Scientist: The target is bacterial gluconokinase.

Target sequence: MTPDPAHPIVILMGVSGAGKTTVGRALAERTGWAFIDADDVHPPENVAKMARGEPLTDADREPWLRALAALIDAHRARGGALVLACSALRARYRDLLRRPEVRFVFLEGDRETIRERLEARTGHYMKAGLLKSQFEALERPRHALVLDVRRSVPELVEAVVRYLENQPEDR

Starting minibinder: QKKKEEQEAGHIAIVQAIAIFKENGFNKESVEILLKEFEKYKDYFKRFAEVNPKFKKMLEELLKYR

This is the structural model for those sequences.
């Protein structure tokens, strides 16, 4: 028997600076759902590698993604809703997390908008190469709600809530 | 090979423990579950706490319920 959970699992995806954490916390507050930022749950080996300035490989990401997939499956089994902030830039990563209850929301912004946000947050000039590599890694999702990052946080949250309340036409 | 599998299981347990805490806080049921997972994966939980200050705080509070 497969559980039919009452609440969705929402993955907010997009490049660094798109607002995944801010929108995710606001959505969780609006709904009463749990919020997890995937960047907070990297294995210690990945944290050490990133601290040295080394890029993560797909092999480095596998245990992290498997733990996120297991988290999703645990929420599916309990019928619990979840808001997960995860960049999920490549389709392969999204495929590992995809379940019928999972809804992807892509926070989309152009490079200039994202650059301005990151520079405002850090107070430092953002090197074009770092931002360029994120956009080069991004494989635009085919099956996601796409929202413009320039909308206000309350507007983005309500758009997500409306999306989740809508059911496929002709059930 | 075996060490890698134990680390992956421990990490899955970490992420699920964080989720249980975020959903429920510390109540009788959640504390019982979280303490059981801590005892099973004690070394990994301590390693993760060394690199994750939020988790370290959570773990310190959890252990007061022993």
């Amino acid at each position: 028997m497969t559980p039919d959970p009452a609440h969705p699992i929402v993955i907010l995806m997009g490049v660094s600076g798109a607002g995944k954490t801010t929108v995710g916390r606001a959505l969780a507050e609006r709904t009463g759902w749990a919020f997890i930022d995937a960047d907070d749950v990297h294995p210690p080996e990945n944290v050490a590698k990133m601290a040295r300035g080394e890029p993560l490989t797909d092999a480095d990401r596998e245990p992290w993604l498997r733990a996120l997939a297991a988290l999703i499956d645990a929420h599916r089994a309990r019928g619990g809703a979840l808001v997960l902030a995860c960049s999920a830039l490549r389709a392969r990563y999204r495929d590992l997390l995809r379940r019928p209850e999972v809804r992807f929301v892509f926070l989309e912004g152009d490079r200039e908008t994202i650059r301005e946000r990151l520079e405002a947050r850090t107070g430092h000039y953002m090197k074009a190469g770092l931002l360029k590599s994120q956009f080069e890694a991004l494989e635009r999702p085919r099956h996601a709600l796409v929202l413009d990052v320039r909308r206000s946080v309350p507007e983005l949250v309500e758009a997500v809530v409306r999306y989740l309340e809508n059911q496929p036409e002709d059930r | 090979q075996k060490k890698k599998e134990e680390q992956e299981a421990g990490h899955i347990a970490i992420v699920q423990a964080i989720a249980i805490f975020k959903e429920n806080g510390f109540n009788k049921e959640s504390v019982e579950i979280l303490l059981k997972e801590f005892e099973k994966y004690k070394d990994y939980f301590k390693r993760f706490a060394e690199v994750n200050p939020k988790f370290k705080k959570m773990l310190e509070e959890l252990l007061k319920y022993r």

Colleague: All the structures and binding outcomes we discuss come from computation, not measurement.

Scientist: What does Ala19Gly do? This alanine, in the binder's first helix, only grazes the target's Ile36, Leu71 and His75.

Colleague: Predicted binding is improved, so the variant becomes the parent. Glycine grazes the same residues. The binder's Ile18 and Lys22 now rest against the target's Ile36, though Ile12 loses the target's Ala70. Removing the methyl group may let the helix settle closer to Ile36.

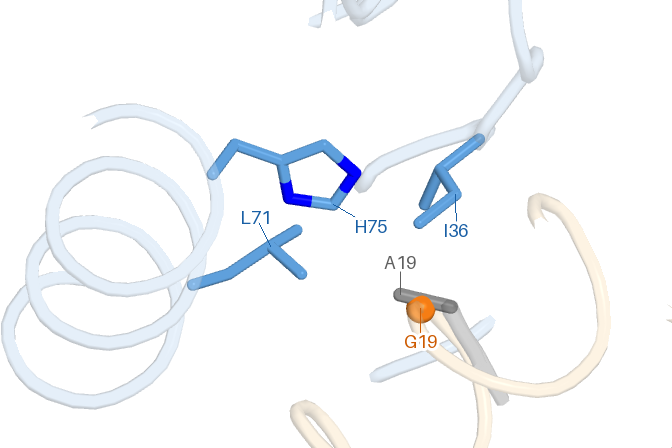
Ala19Gly near Ile36, Leu71 and His75, with the old side chain gray, the new one orange and target residues blue. Throughout, dashed lines are the polar contacts of just the one model drawn; the text counts only contacts that most of the models share.

Scientist: And Phe48Ile, in the second helix? The ring lies against the target's Val41 and Pro44.

Colleague: Predicted affinity falls sharply. Isoleucine keeps Pro44 but loses Val41, probably because its short, branched side chain cannot span both.

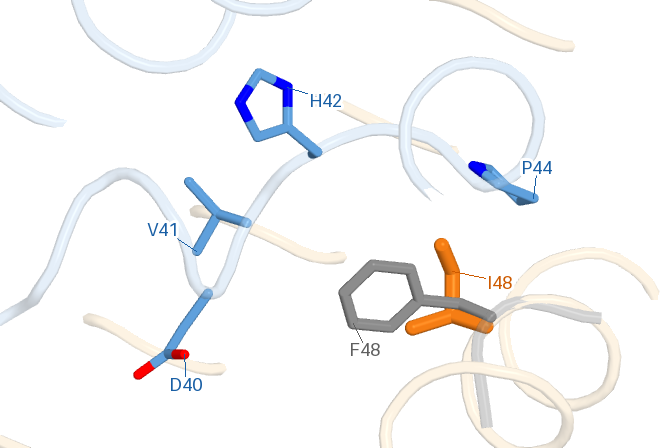
Phe48Ile with the target's Asp40, Val41, His42 and Pro44.

Scientist: What about Glu8Tyr/Gly19Leu, both in the first helix? Glu8 forms a salt bridge with the target's Arg66, and Gly19 skims Ile36, Leu71 and His75.

Colleague: The predicted effect is strongly negative. Tyrosine contacts the target's Glu62, Pro63 and Arg66 without the salt bridge. Leucine presses on glycine's three neighbors, while the binder's Ile18 and Lys22 lose Ile36. It may prop the helix away, though either substitution could be responsible.

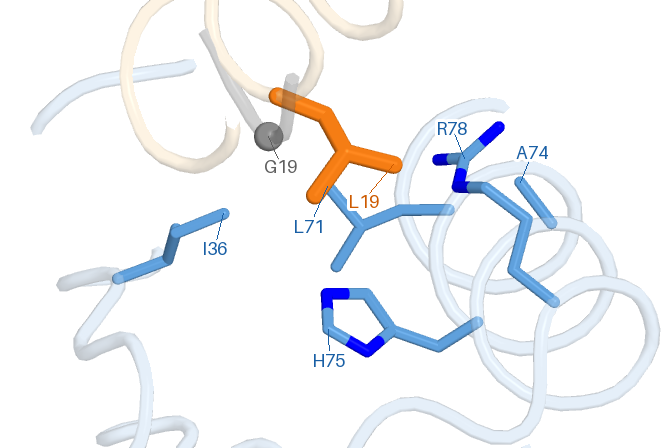
Gly19Leu with the target's Ile36, Leu71, Ala74, His75 and Arg78.

Scientist: How does Ile12Thr fare? That first-helix isoleucine sits against the target's Ala67.

Colleague: Predicted binding is essentially unchanged, and the parent stays. Threonine only brushes Ala67 and Ala70, while the binder's Glu8 picks up the target's Pro63. A large hydrophobic side chain seems unnecessary here.

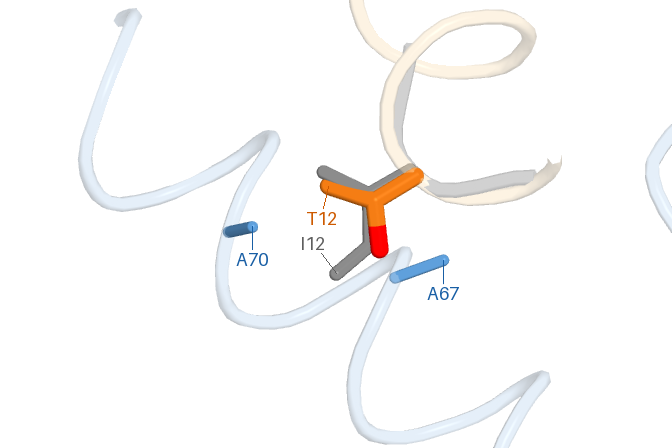
Ile12Thr beside the target's Ala67 and Ala70.

Scientist: Consider His11Glu/Ile18Ala/Lys22Arg, along the first helix. His11 hydrogen-bonds to the backbone of the target's Val41 and touches Pro43; the other two contact Ile36.

Colleague: This is a much poorer predicted binder, with no reliable placement on the target. Glutamate cannot normally donate a hydrogen bond as histidine does, and alanine offers less nonpolar surface, but the three effects cannot be separated.

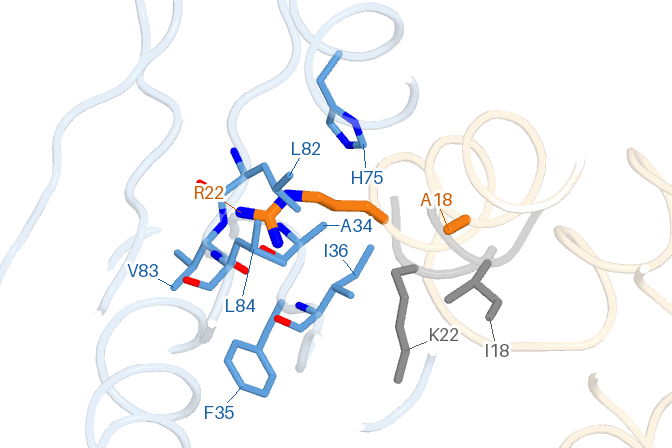
Lys22Arg and Ile18Ala overlaid on the parent's pose, near the target's Ala34, Phe35, Ile36 and His75.

Scientist: What happens with Ile18Leu/Lys54Val? Ile18 touches the target's Ile36. Lys54, in the third helix, pairs with the target's Asp40 but lies near the like-charged Arg25.

Colleague: Predicted binding is greatly reduced. Leucine merely grazes the target's Val41, valine makes no lasting contact, and the binder's Arg47 loses its salt bridge to Glu45. Giving up the Ile36 and Asp40 contacts plausibly outweighs any relief from repulsion.

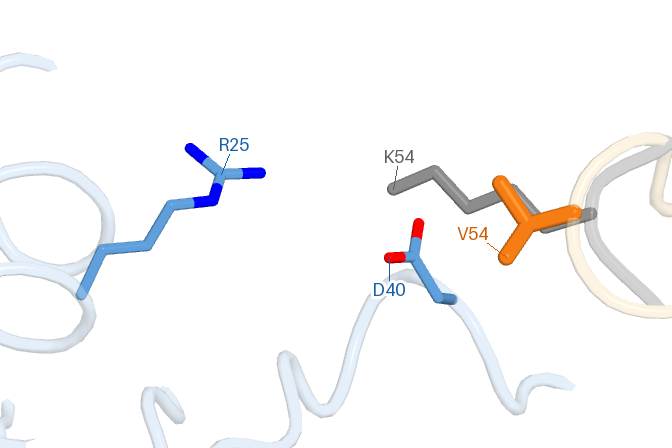
Lys54Val with the target's Arg25 and Asp40.

Scientist: And Phe21Tyr/Asp43Lys, in the first and second helices? Neither original residue consistently touches the target.

Colleague: The pair is predicted to be helpful and is carried forward as the new parent. Neither new residue touches the target consistently either, and the binder's Ile18, Tyr44 and Val51 each lose a contact. The contacts do not explain this gain.

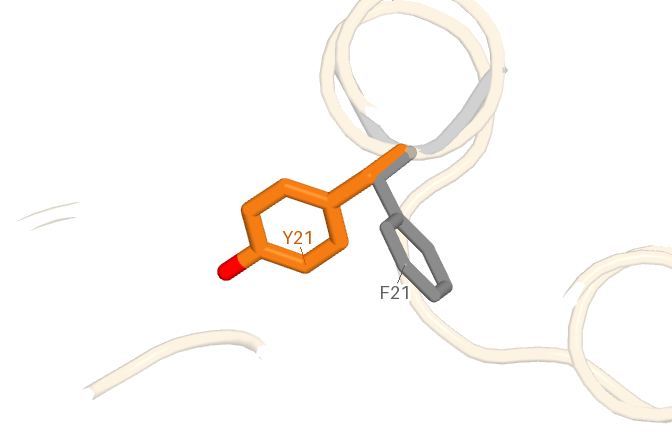
Phe21Tyr, with no target residue close enough to be drawn.

Scientist: What about His11Leu/Gln16Ser/Asn52Lys? All three original residues hydrogen-bond to the target's backbone: His11 at Val41, Gln16 at Ala70, and Asn52, from a loop, at Asp40.

Colleague: Predicted affinity drops steeply, and the binder sits differently. Leucine and lysine find no stable partners, while serine lies loosely by the target's Asp40 and Val41. Those hydrogen bonds may collectively have set the orientation.

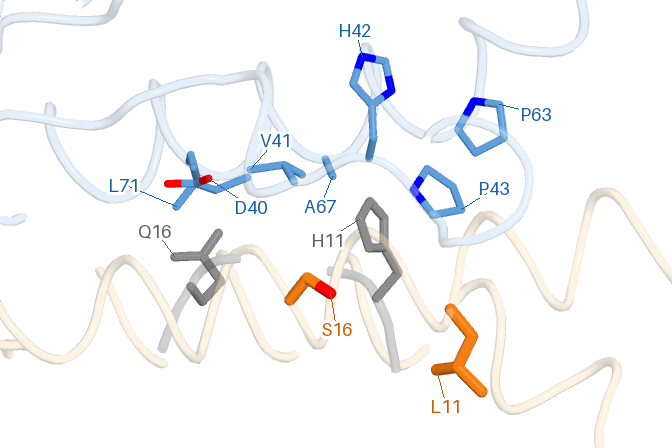
His11Leu and Gln16Ser with target residues including Asp40, Val41, Pro43 and Ala67.

Scientist: Take Val15Leu/Lys22Phe/Lys54Glu. Val15, in the first helix, nestles among the target's Val41, Ala67 and Leu71. Lys22 contacts Ile36, and Lys54 pairs with Asp40.

Colleague: The combination is predicted to be very harmful, and no dependable binding position emerges. Leucine may overfill valine's niche, and glutamate would be expected to repel Asp40, but neither idea is tested separately.

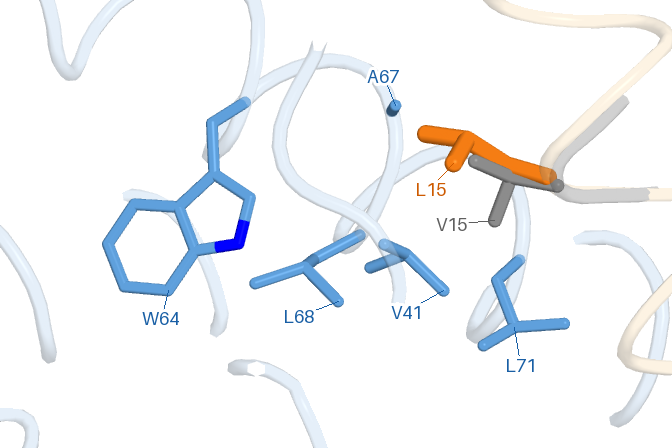
Val15Leu overlaid on the parent's pose, among the target's Val41, Trp64, Ala67, Leu68 and Leu71.

Scientist: How about Glu6Tyr/Arg47Lys? Glu6, early in the first helix, has no regular target partner. Arg47, in the second, lies against the target's Pro44 and forms a salt bridge with Glu45.

Colleague: Predicted binding is reduced. Tyrosine stays clear of the target, and lysine loses the bridge and only brushes Pro44, which the binder's Tyr44 touches again. This pair alone cannot tell us which substitution matters.

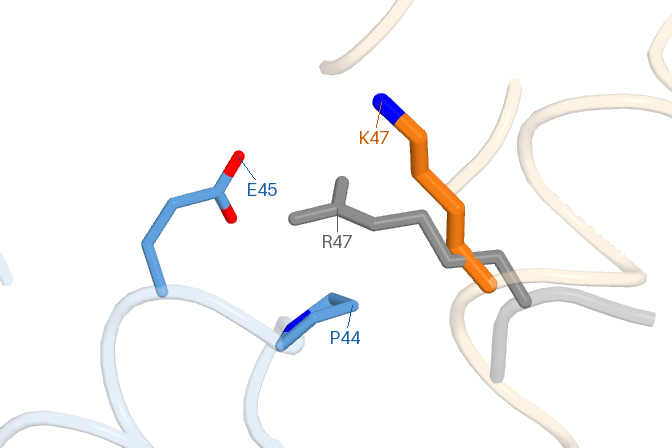
Arg47Lys with the target's Pro44 and Glu45.

Scientist: Then what does Arg47Lys do by itself, replacing that same partner of Pro44 and Glu45?

Colleague: It is predicted to be harmless, and the parent is retained. Lysine holds neither contact, so both appear dispensable. The previous loss therefore points to Glu6Tyr or the combination, for reasons the contacts do not reveal.

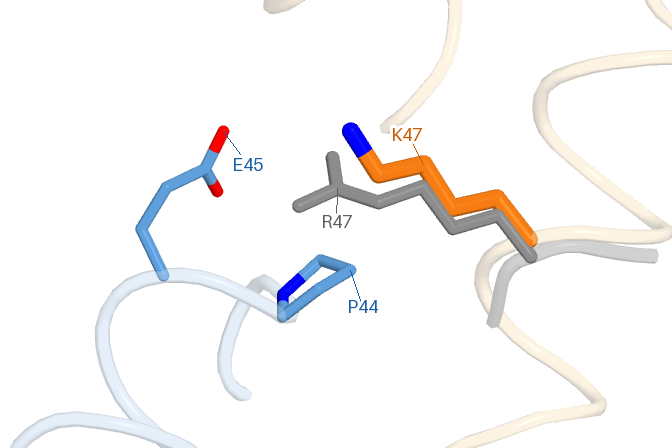
Arg47Lys alone, beside the target's Pro44 and Glu45.

Scientist: What of Val15Phe/Lys22Trp? Val15 fits between the target's Val41, Ala67 and Leu71, and Lys22 rests on Ile36.

Colleague: The predicted effect is severely negative, leaving the binder's placement uncertain. Either large ring could crowd the first helix off the target, although there is no trustworthy structure to confirm that.

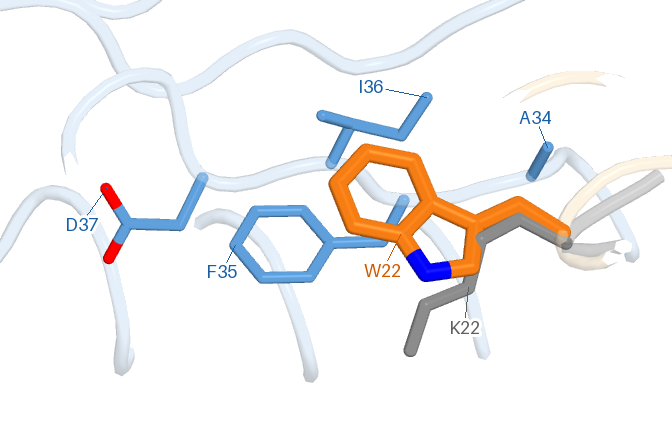
Lys22Trp overlaid on the parent's pose, by the target's Ala34, Phe35, Ile36 and Asp37.

Scientist: And Gln7Arg/Phe48Met/Asn52Gln? Gln7, in the first helix, hydrogen-bonds to the target's Glu45. Phe48 covers Val41 and Pro44, and Asn52 bonds to the Asp40 backbone.

Colleague: Predicted affinity holds about level, so the parent stands. Arginine forms a salt bridge with Glu45, methionine reaches both Val41 and Pro44, and glutamine keeps the backbone bond. Each seems to do its predecessor's job, though gains and losses could be cancelling.

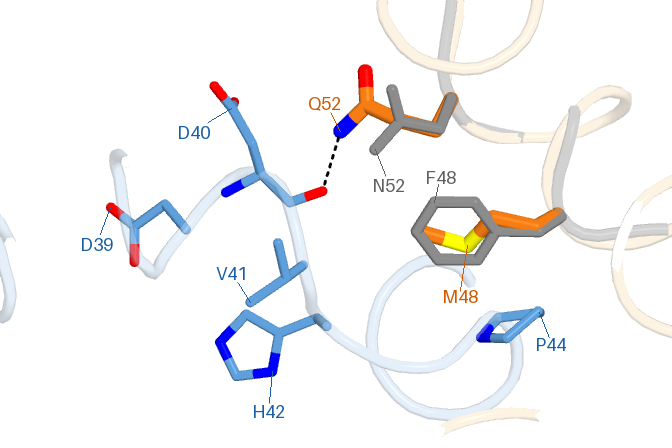
Phe48Met and Asn52Gln with the target's Asp39, Asp40, Val41, His42 and Pro44.

Scientist: What about Ile12Thr/Gln16Leu/Glu32Lys? Ile12 touches the target's Ala67, Gln16 bonds to the Ala70 backbone, and Glu32, in the second helix, has no consistent target contact.

Colleague: This is a better predicted binder, and it becomes the parent. Leucine trades the hydrogen bond for nonpolar contact with the target's Ala70 and Leu71. Threonine skims Ala67 and Ala70, and lysine makes no lasting contact. Since Ile12Thr was neutral earlier, leucine covering that hydrophobic patch is a plausible cause, but it is not isolated.

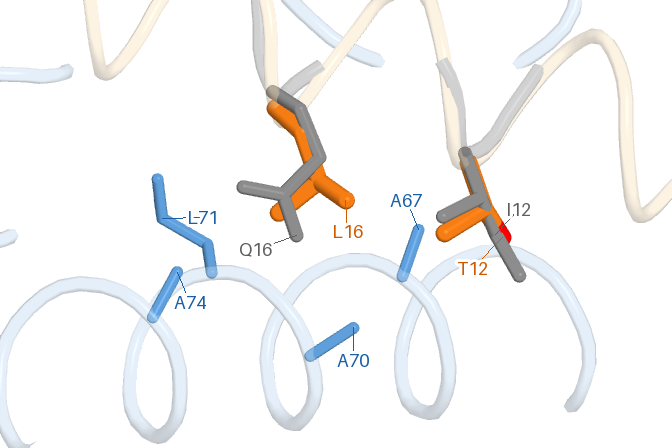
Gln16Leu and Ile12Thr with the target's Ala67, Ala70, Leu71 and Ala74.

Scientist: How does Ile18Thr/Gly19Ser/Lys54Met fare? Ile18 now only grazes the target's Ile36 and Val41, Gly19 skims Ile36, Leu71, His75 and Arg78, and Lys54 pairs with Asp40.

Colleague: Predicted affinity falls. Threonine and serine keep those light contacts, but methionine loses the salt bridge. The binder's Leu16 also loses Ala70, and Lys22 loses Ile36. The missing charge, or polar groups facing a nonpolar patch, could account for it.

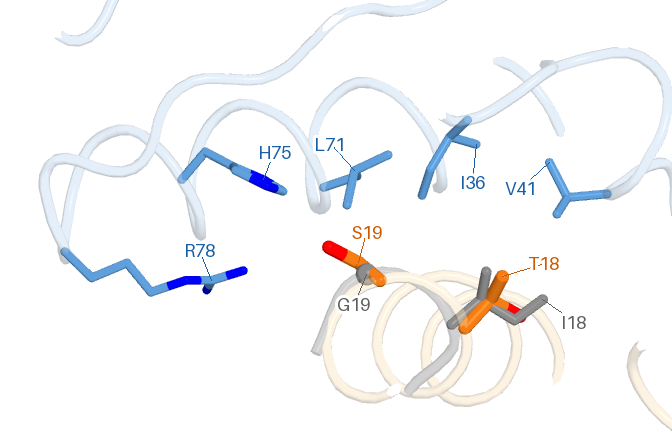
Gly19Ser and Ile18Thr with the target's Ile36, Val41, Leu71, His75 and Arg78.

Scientist: And Val15Asp/Asn52Pro? Val15 sits among the target's Val41, Ala67 and Leu71, while Asn52 bonds to the Asp40 backbone.

Colleague: Predicted binding is drastically reduced, and the complex has no well-defined arrangement. Burying a charge among hydrophobic residues is generally costly. Proline cannot donate the hydrogen bond and may distort the loop, so either could suffice.

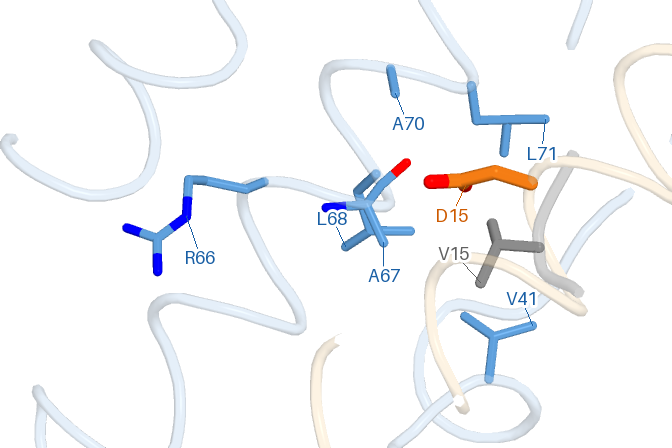
Val15Asp overlaid on the parent's pose, among target residues including Val41, Ala67 and Leu71.

Scientist: Consider Leu16Phe/Lys22Val/Phe48Leu. Leu16 rests on the target's Ala70 and Leu71, Lys22 on Ile36, and Phe48 on Val41 and Pro44.

Colleague: The variant is a far poorer predicted binder. Valine touches the target's Ala34 and Ile36, but the new phenylalanine finds no stable contact, and Leu48 keeps only Pro44. Losing Val41 echoes Phe48Ile, suggesting that reach matters there, though the lost packing at position 16 may contribute.

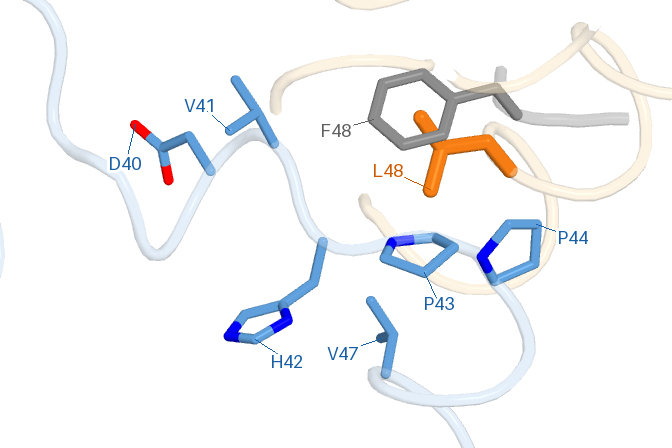
Phe48Leu with target residues including Val41, Pro43, Pro44 and Val47.

Scientist: What does Thr12Pro/Glu23Ala/Asn52Gln do? Thr12 brushes the target's Ala67 and Ala70. Glu23, in the first helix, forms a salt bridge with Arg78, and Asn52 bonds to the Asp40 backbone.

Colleague: The predicted effect is heavily negative, with no credible docking position. Proline may disrupt the helix, and alanine cannot pair with Arg78. Asn52Gln was tolerated in an earlier combination, making it the least likely cause.

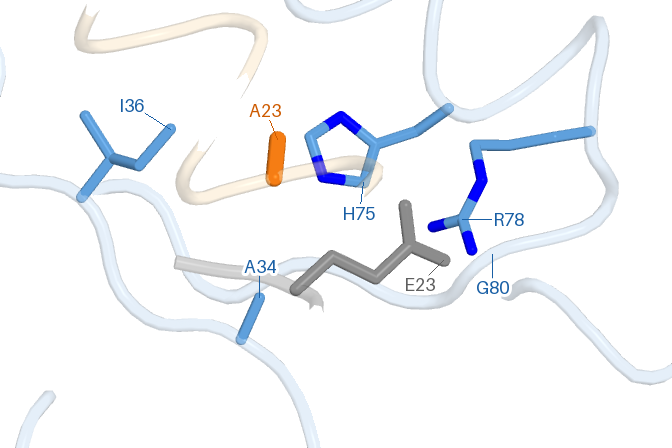
Glu23Ala with the target's Ala34, Ile36, His75, Arg78 and Gly80.

Scientist: And Val15Leu/Leu16Tyr/Phe48Tyr? Val15 contacts the target's Val41, Ala67 and Leu71; Leu16 contacts Ala70 and Leu71; Phe48 contacts Val41 and Pro44.

Colleague: Predicted affinity plunges, and the binder cannot be placed reliably. All three side chains grow, and two add hydroxyls at nonpolar contacts. Crowding or buried polarity could be responsible.

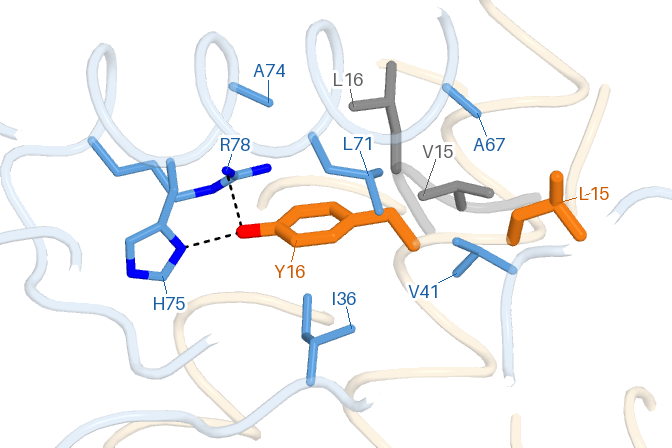
Leu16Tyr and Val15Leu overlaid on the parent's pose, near target residues including Val41, Ala67, Leu71 and Ala74.

Scientist: Which design comes out best overall?

Colleague: The one carrying Ile12Thr/Gln16Leu/Ala19Gly/Phe21Tyr/Glu32Lys/Asp43Lys. Its predicted binding is greatly improved over the start, and its interface is modelled with confidence.

Final sequence: QKKKEEQEAGHTAIVLAIGIYKENGFNKESVKILLKEFEKYKKYFKRFAEVNPKFKKMLEELLKYR

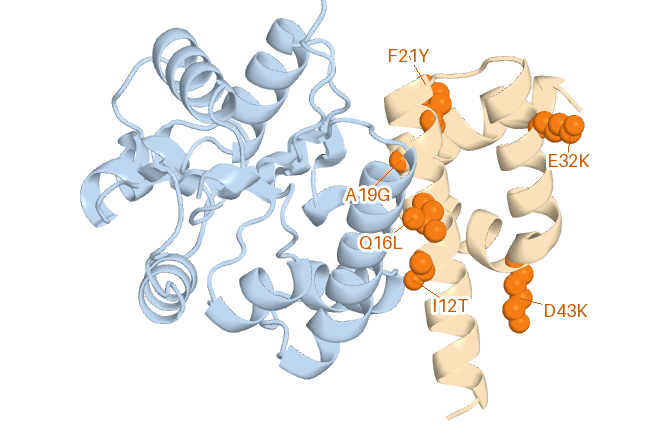
The final complex, with the target pale blue, the binder pale orange and side chains that differ from the start as orange spheres.

Scientist: So what does this target want from a binder?

Colleague: The predictions favor closely fitted nonpolar side chains: Val15 among the target's Val41, Ala67 and Leu71, Leu16 over Ala70 and Leu71, and glycine at 19. Position 48 seems to need enough reach for both Val41 and Pro44, which phenylalanine and methionine provide. The binder's Val51 adds contact with Pro44, and Lys22 with Ile36.

Around these, the favored design has hydrogen bonds from His11 and Asn52 to the target's Val41 and Asp40 backbone, with glutamine apparently acceptable at 52. Its Glu8, Glu23 and Lys54 pair with the target's Arg66, Arg78 and Asp40. Position 12 tolerates threonine, and 47 tolerates lysine.

The predictions argue against isoleucine at 48 and, less directly, against bulk or charge at 15, aromatic rings at 16 or 22, larger residues at 19, proline at 12 or 52, and removing the positive charge at 54. Those less direct warnings come from combined substitutions, so each remains an inference.